# Fitting a nanobody to a response regulator receiver domain

A leucine stands out among the small and polar side chains on one helix of the target, a response regulator receiver domain protein from Streptomyces. That helix and the strand beside it form the site for our binder, a nanobody.

Target sequence: MHDVLLVEDDDVIRTATSLGLADHGYRVTAAADGLEGLRLFRESAPDIALLDVMLPGLDGVSLAGRIRAESGVPVLLMSARSDPVDVVLGLEAGADDYVTKPYDVGVLVARVRALC

Starting nanobody: QVQLVESGGGSVQAGGSLRLSCVASGDISSFHTVGWFRQAPGKEREGVAALIIAADYEYYADSVKGRFTVSLDNAKNTVYLQMNSLKPEDTALYYCAALKRPVYVLLKPEDYDYWGQGTQVTVSA

The predicted pose of the binder on its target:
Amino acid sequence: MHDVLLVEDDDVIRTATSLGLADHGYRVTAAADGLEGLRLFRESAPDIALLDVMLPGLDGVSLAGRIRAESGVPVLLMSARSDPVDVVLGLEAGADDYVTKPYDVGVLVARVRALC
Amino acid sequence: QVQLVESGGGSVQAGGSLRLSCVASGDISSFHTVGWFRQAPGKEREGVAALIIAADYEYYADSVKGRFTVSLDNAKNTVYLQMNSLKPEDTALYYCAALKRPVYVLLKPEDYDYWGQGTQVTVSA
């Protein structure tokens, strides 16, 4: 598995996470909001999507549902610990797993490898 | 469309230095990533160094780490590759390449969209 879509609105987190995944051999396509994320999902046909729950525009739960409607691609949600309802709704919408923010990139890489 | 032009190649004895330049016809700071690649006769093209422009992040192949430095001069619309402590194994045609998409690929040439025609570097023993 080599192609990752990352949708994360924080510029610093998005860059650091993308670089960490790229250092582990992944091709990372990165989007700053959910609508850009959906567009790039369709254009890049990634092997896995990593979606922040709290995104401007189309939120991560809604984005997970849109991706599931079009594809069986694994979806991992990245959520703040303070909102367990959004995690439940995301898993019901079709996400395959989640990781709590803040996360260690090494742990994220391990979860990406496991979702194959 | 955007054109990339490399210069600064030449012949040098082992241990010497060269600086390659990559000039873009458009605004070079508009790219997401600029990379340097090389191809020796009979070998596949390989990545040498990459600069992720907005992040000011430099990435290097293990074979050149510590000897080569990539940098950007916005005022001159130029990305440089400073090559020190050159070895005969560094002999190759060197290419500048770039991409605008928000893709983190580092040194994978198949993901770069724009390519120069190359500048030759020859390192004699």
């Amino acid at each position: 598995m080599h192609d990752v879509l990352l949708v994360e609105d924080d510029d610093v987190i998005r860059t650091a996470t993308s670089l960490g995944l790229a250092d582990h051999g992944y091709r990372v396509t990165a989007a700053a909001d959910g609508l850009e994320g959906l567009r790039l999902f369709r254009e890049s046909a990634p092997d896995i999507a990593l979606l922040d729950v709290m995104l401007p525009g189309l939120d991560g739960v809604s984005l997970a549902g849109r991706i599931r409607a079009e594809s069986g691609v694994p979806v991992l949600l990245m959520s703040a610990r303070s909102d367990p309802v959004d995690v439940v709704l995301g898993l019901e919408a079709g996400a395959d797993d989640y990781v709590t923010k803040p996360y260690d990139v090494g742990v994220l890489v391990a979860r990406v490898r496991a979702l194959c | 469309q955007v054109q990339l032009v490399e210069s600064g190649g030449g012949s040098v004895q082992a241990g010497g230095s060269l600086r390659l330049s990559c000039v873009a016809s458009g605004d070079i700071s508009s790219f997401h990533t600029v990379g340097w690649f090389r191809q020796a006769p009979g070998k596949e093209r390989e990545g040498v160094a990459a600069l992720i422009i907005a992040a000011d992040y430099e990435y290097y192949a293990d074979s050149v780490k510590g000897r080569f430095t990539v940098s950007l001069d916005n005022a001159k619309n130029t990305v440089y590759l400073q090559m020190n402590s050159l070895k005969p194994e560094d002999t190759a045609l060197y290419y500048c390449a770039a991409l605008k998409r928000p893709v983190y690929v580092l040194l994978k040439p198949e993901d770069y969209d724009y390519w120069g025609q190359g500048t030759q570097v020859t390192v004699s023993a």

All structures and binding outcomes here come from computation, and none is confirmed by measurement. Residues are numbered sequentially along each chain, without an antibody numbering scheme. Changes are always in the nanobody, and each mutant is made from, and compared with, the best design so far.

## CDR3 and the rim of the site

Q: Tyr104 lies against the target's Ser18, Leu19 and Ala30 and shares a backbone hydrogen bond with its Val28, while Asp111 forms a salt bridge with its Arg27. How would changing Tyr104 to Arg and Asp111 to Asn affect binding?

A: It is predicted to weaken it greatly, leaving no reliable bound structure. Losing the ring, the salt bridge or both could be responsible.

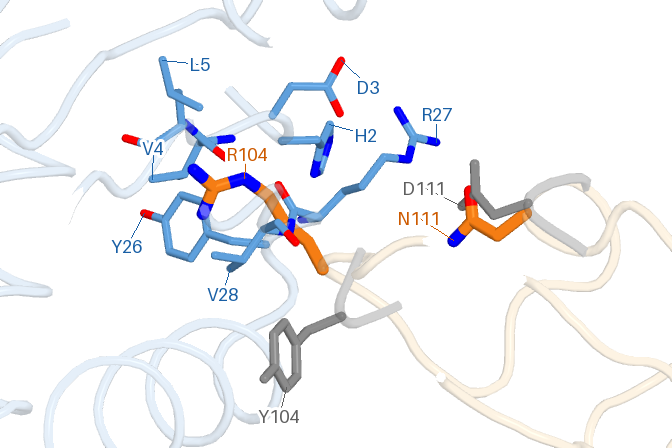
Tyr104 to Arg and Asp111 to Asn, overlaid on the earlier pose near the target's Tyr26, Arg27 and Val28, with old side chains gray, new ones orange and target residues blue. Only one of the repeated predictions is pictured each time, with dashes for its possible hydrogen bonds; the discussion ignores those that don't recur across predictions.

Q: Thr33 has no steady target contact, and Val105 rests on the target's Arg27. Is weaker binding predicted after changing Thr33 to Asp and Val105 to Pro?

A: No, better binding is predicted, and both changes are kept. Asp33 makes no steady contact, while Pro105 meets the target's Ala22. Ala55, Tyr57 and Pro102 gain packing against the target's Asp11, Thr15 and Ala30, respectively, as Val103, Tyr104 and Leu106 each give some up. Proline may stiffen CDR3 helpfully, though neither change is tested alone.

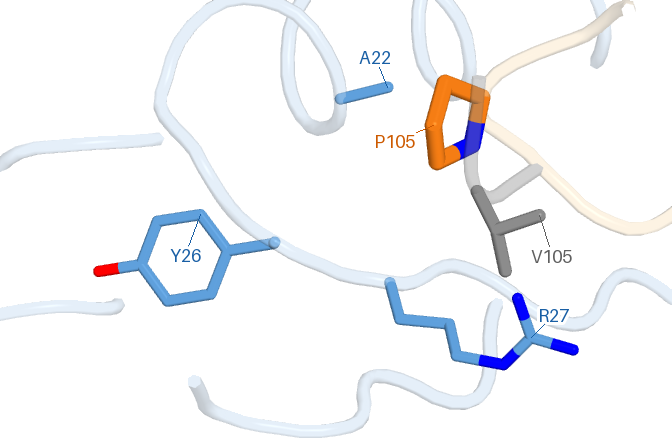
Val105 to Pro beside the target's Ala22, Tyr26 and Arg27.

Q: Ala54 only grazes the target's Asp11. How would one characterise changing Ala54 to Asn?

A: Unfavourable: predicted binding suffers. Asn54 gets no better hold, and neighbouring Ala55 loses its contact with the target's Asp11. The larger, polar side chain may nudge the loop away.

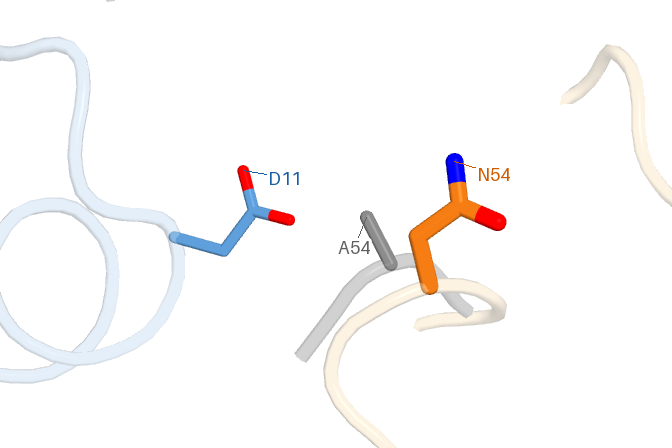
Ala54 to Asn near the target's Asp11.

Q: Pro102 touches the target's Ala30 and shares a backbone hydrogen bond with it. Tyr104 now covers the target's Ser18, Leu19 and Val28. What would changing Pro102 to Leu and Tyr104 to Arg do?

A: It would sharply weaken predicted binding, with no convincing placement of the nanobody. Arg104 appears again, suggesting that a charge suits this largely nonpolar spot poorly, but losing the rigid proline may also matter.

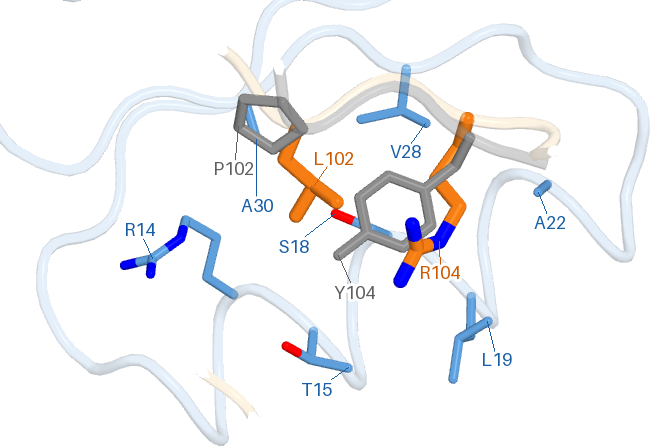
Pro102 to Leu and Tyr104 to Arg, with the target's Ser18, Leu19, Val28 and Ala30.

Q: Leu106 leans on the target's Leu19. Should we expect changing Leu106 to Phe to weaken binding?

A: Yes, much weaker binding is expected. Phe106 keeps that contact and Ala54 even gains one with the target's Asp11, so the contacts do not explain the drop. The ring may be too bulky here.

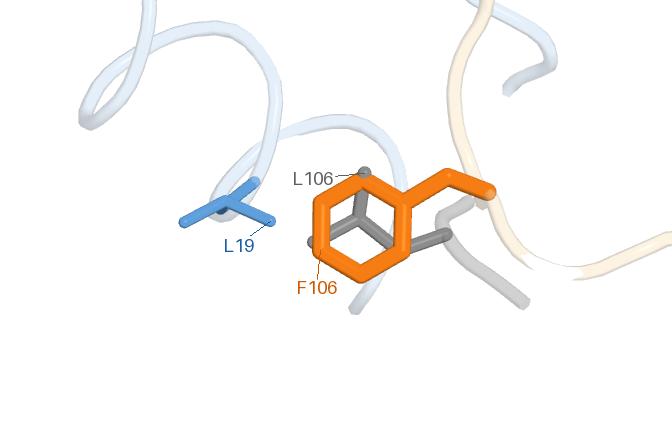
Leu106 to Phe beside the target's Leu19.

Q: His32 makes no lasting target contact, and Leu106 still meets the target's Leu19. What is the effect of changing His32 to Asn and Leu106 to Ala?

A: Favourable: predicted binding improves, and both changes carry forward. Neither new residue touches the target steadily, but Ile52 now reaches the target's Thr15 and Leu19, and Ala54 its Asp11. Less bulk at 106 may let CDR2 settle closer, which fits the phenylalanine result, although Asn32 could contribute.

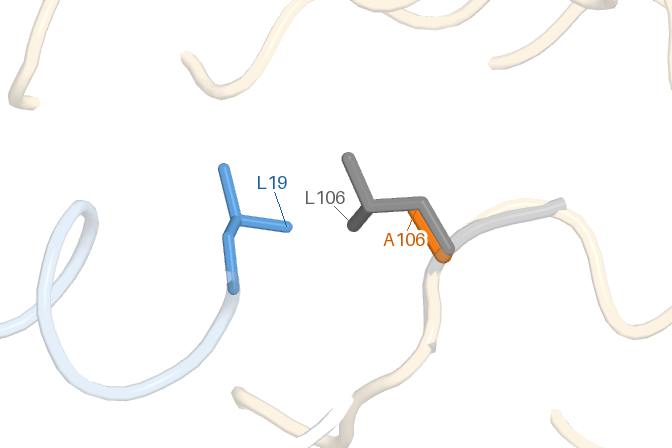
Leu106 to Ala near the target's Leu19.

## The loops spanning helix and strand

Q: Tyr57 lies over the target's Thr15 and Leu19, and Tyr59 also meets that leucine. How would changing Tyr57 to Asp and Tyr59 to Val alter the interaction?

A: It is predicted to weaken it severely, and no dependable complex emerges. The shorter side chains probably leave the leucine uncovered, and one brings a charge close to it.

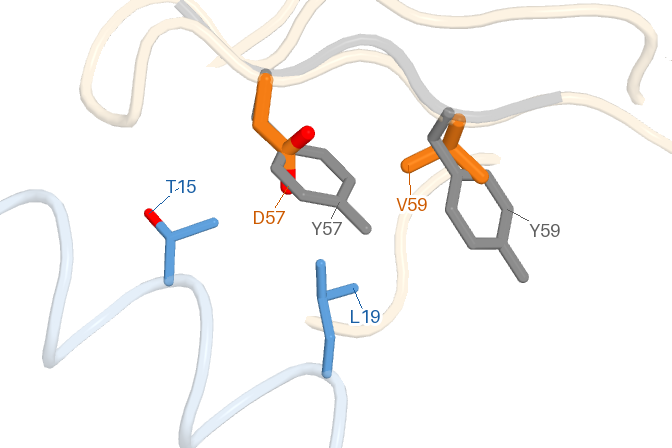
Tyr57 to Asp and Tyr59 to Val, overlaid on the earlier pose by the target's Thr15 and Leu19.

Q: Pro105 sits against the target's Ala22, and Asp111 pairs with its Arg27. Would one anticipate poorer predicted binding after changing Pro105 to Ala and Asp111 to His?

A: Yes, far poorer binding is predicted, with the docking left uncertain. A looser loop and a lost negative charge are both plausible causes.

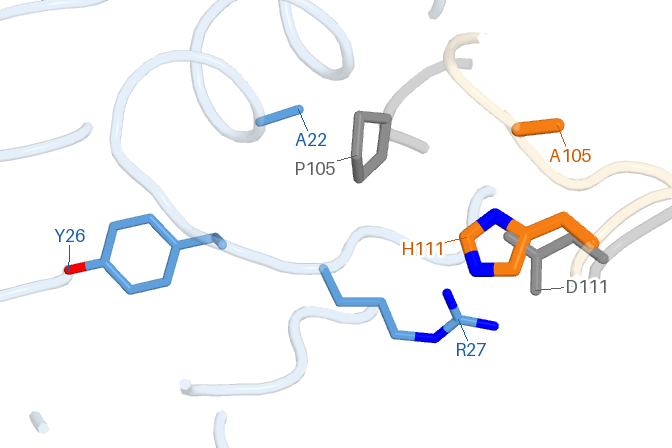
Pro105 to Ala and Asp111 to His, overlaid on the earlier pose near the target's Ala22 and Arg27.

Q: Ile52 touches the target's Thr15 and Leu19. Arg101 forms a salt bridge with the target's Glu43 but also sits near the like charge of its Arg39. How would one describe changing Ile52 to Thr and Arg101 to Pro?

A: Strongly unfavourable: predicted binding collapses, and the nanobody finds no settled position. Threonine offers less nonpolar surface, while proline removes the salt bridge and may distort CDR3.

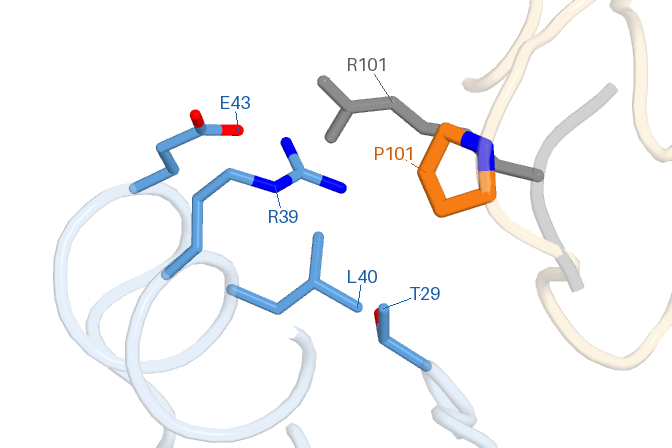
Arg101 to Pro near the target's Arg39, Leu40 and Glu43.

Q: Val103 rests against the target's Arg27, the salt bridge partner of Asp111. What would changing Val103 to Asp and Asp111 to Ile do to binding?

A: It would greatly weaken it in the prediction, which yields no trustworthy arrangement. Moving the negative charge apparently cannot replace the original pairing and packing, though either change might be the cause.

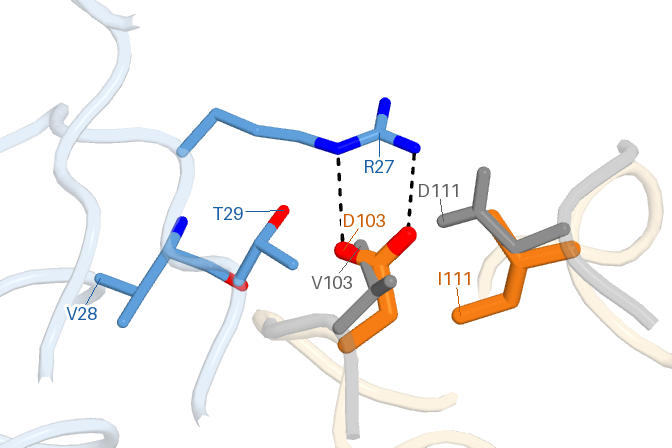
Val103 to Asp and Asp111 to Ile by the target's Arg27, Val28 and Thr29.

Q: Tyr104 bridges the target's Ser18 and Leu19 on the helix and its Val28 on the strand. Is weaker binding expected from changing only Tyr104 to Asp?

A: Yes, far weaker binding is expected, and no bound structure is credible. This isolates position 104. With both arginine mutants, it suggests that the groove favours a broad ring over a charge of either sign.

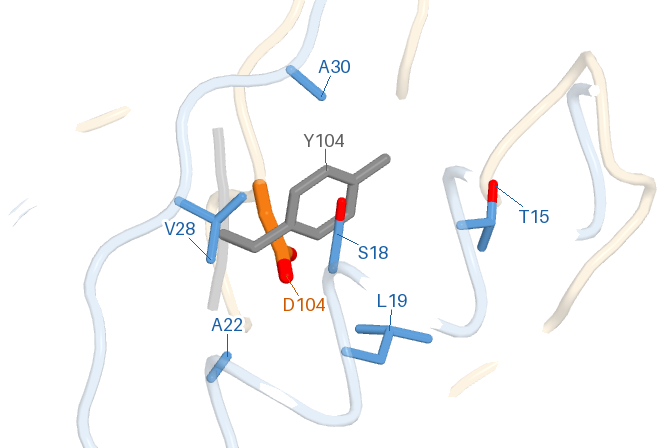
Tyr104 to Asp, overlaid on the earlier pose among the target's Ser18, Leu19 and Val28.

## CDR2 and the helix face

Q: Ile52 lies across the target's Thr15 and Leu19. How would one characterise changing Ile52 to Glu?

A: Highly unfavourable: predicted binding suffers so much that the placement becomes unreliable. Burying a carboxylate against a leucine probably costs its surrounding water and offers nothing in return.

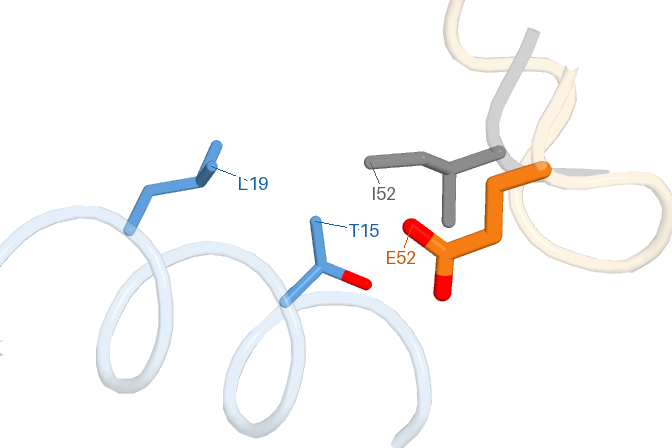
Ile52 to Glu beside the target's Thr15 and Leu19.

Q: Tyr59 presses on the target's Leu19. How would changing Tyr59 to Asn affect the interaction?

A: It is predicted to weaken it greatly. Asn59 makes no steady contact, Ile52 loses the target's Thr15 and Leu19, and Ala54 loses its hold on the target's Asp11. The ring seems to help seat the whole loop.

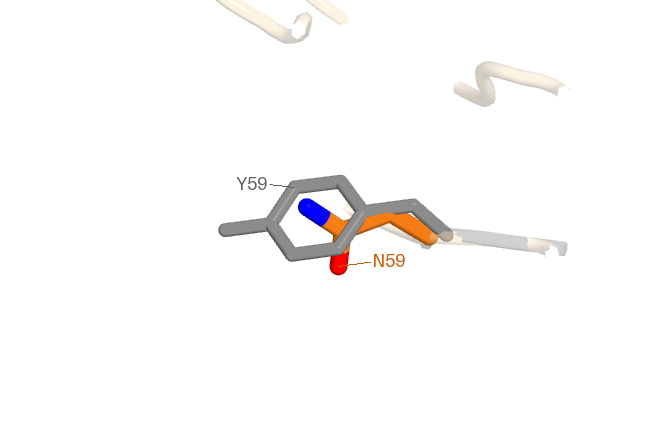
Tyr59 to Asn, with the old binder overlaid on the new pose and no target residue close enough to draw.

Q: Ile52 covers the target's Thr15 and Leu19, while Arg101 lies by its Glu43 and Arg39. Is weaker binding predicted after changing Ile52 to Ala and Arg101 to Tyr?

A: Yes, much weaker binding is predicted. Ala52 merely brushes the target's Thr15. Tyr101 finds the target's Leu40 and Val103 regains its contact with the target's Thr29, but these gains apparently cannot offset the lost helix packing and salt bridge.

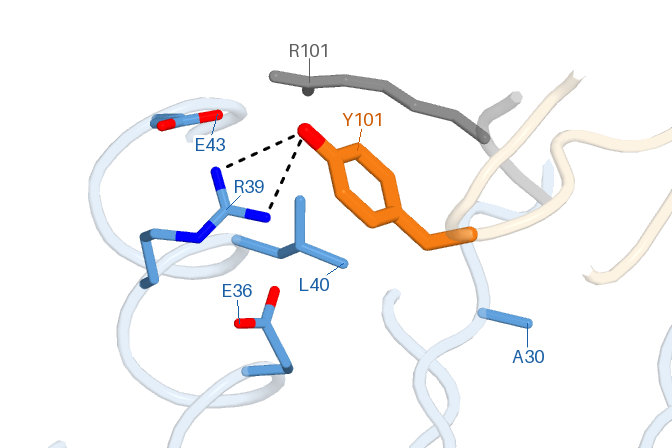
Arg101 to Tyr among the target's Arg39, Leu40 and Glu43.

Q: Ala54 contacts the target's Asp11, and Tyr57 its Thr15 and Leu19. What is the effect of changing Ala54 to Asn and Tyr57 to Gln?

A: Very unfavourable: predicted binding falls steeply. Both new residues only skim those partners, and Arg101 parts from the target's Glu43 and Arg39. Asn54 is unhelpful alone, and losing the ring probably adds to the cost.

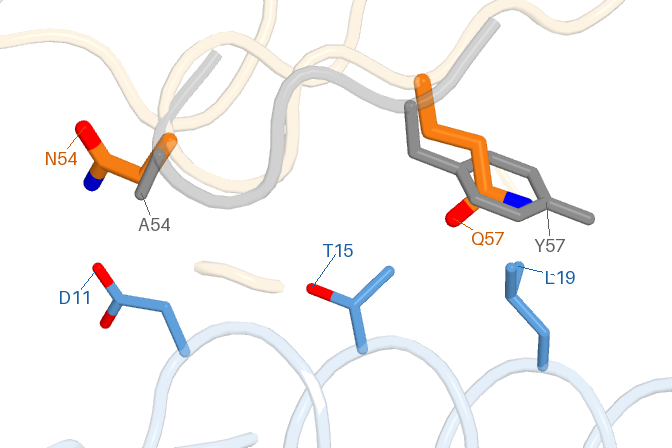
Ala54 to Asn and Tyr57 to Gln near the target's Asp11, Thr15 and Leu19.

Q: Ala55 nestles against the target's Asp11 and Thr15, and Val103 against its Arg27. How would changing Ala55 to Tyr and Val103 to Phe alter binding?

A: It would markedly weaken predicted binding, leaving no well-defined complex. Either large ring may crowd a spot that fits a small side chain.

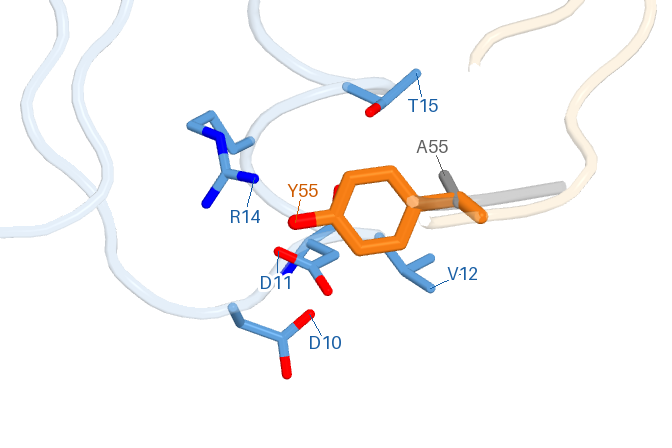
Ala55 to Tyr, overlaid on the earlier pose by the target's Asp11, Val12 and Thr15.

Q: Ile52 meets the target's Thr15 and Leu19. Would one expect changing Ile52 to Phe to weaken binding?

A: No, better binding is expected, and the change is kept. Phe52 holds the same partners, Ala55 shifts from the target's Thr15 to its Val12, and Arg101 leaves the target's Glu43 and Arg39. A broader nonpolar face probably covers the helix more fully, consistent with the poor showing of mutants carrying Thr, Glu or Ala here.

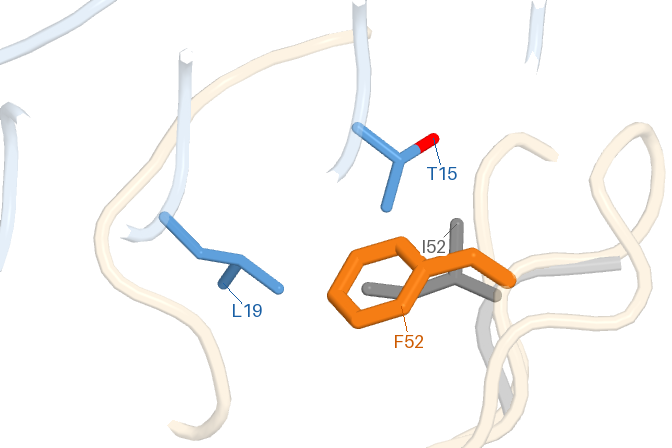
Ile52 to Phe against the target's Thr15 and Leu19.

## What this target wants

The best design overall carries His32 to Asn, Thr33 to Asp, Ile52 to Phe, Val105 to Pro and Leu106 to Ala. It is predicted to bind far better than the start, with a confidently modelled interface.

Final nanobody: QVQLVESGGGSVQAGGSLRLSCVASGDISSFNDVGWFRQAPGKEREGVAALFIAADYEYYADSVKGRFTVSLDNAKNTVYLQMNSLKPEDTALYYCAALKRPVYPALKPEDYDYWGQGTQVTVSA

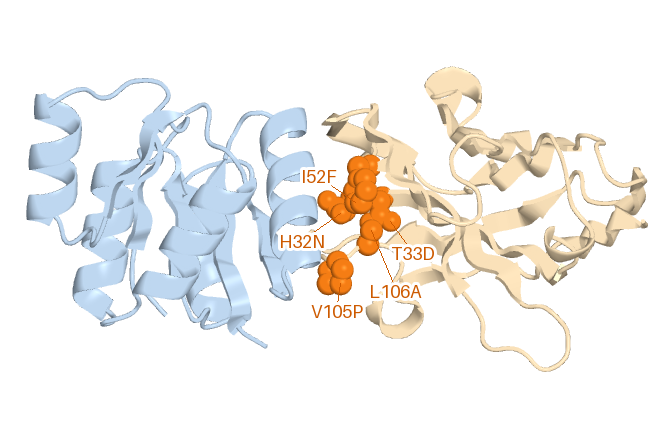
The final complex, with the target pale blue, the binder pale orange and side chains that differ from the start as orange spheres.

The predictions favour aromatic cover around the target's Leu19, supplied by the binder's Phe52, Tyr57, Tyr59 and Tyr104. Small side chains at binder positions 54 and 55 suit the close approach to the target's Asp11 and Val12. In CDR3, Pro102 and Tyr104 form backbone hydrogen bonds with the target's Ala30 and Val28, Pro105 rests on its Ala22, and a small residue at 106 appears to leave useful room.

The salt bridges are less certain. Neither features in the final interface, yet every mutant replacing Arg101 or Asp111 fares poorly, always alongside another change. Above all, the predictions favour avoiding charges at binder positions 52 and 104, small or polar replacements for the tyrosines, and extra bulk at 54 and 106.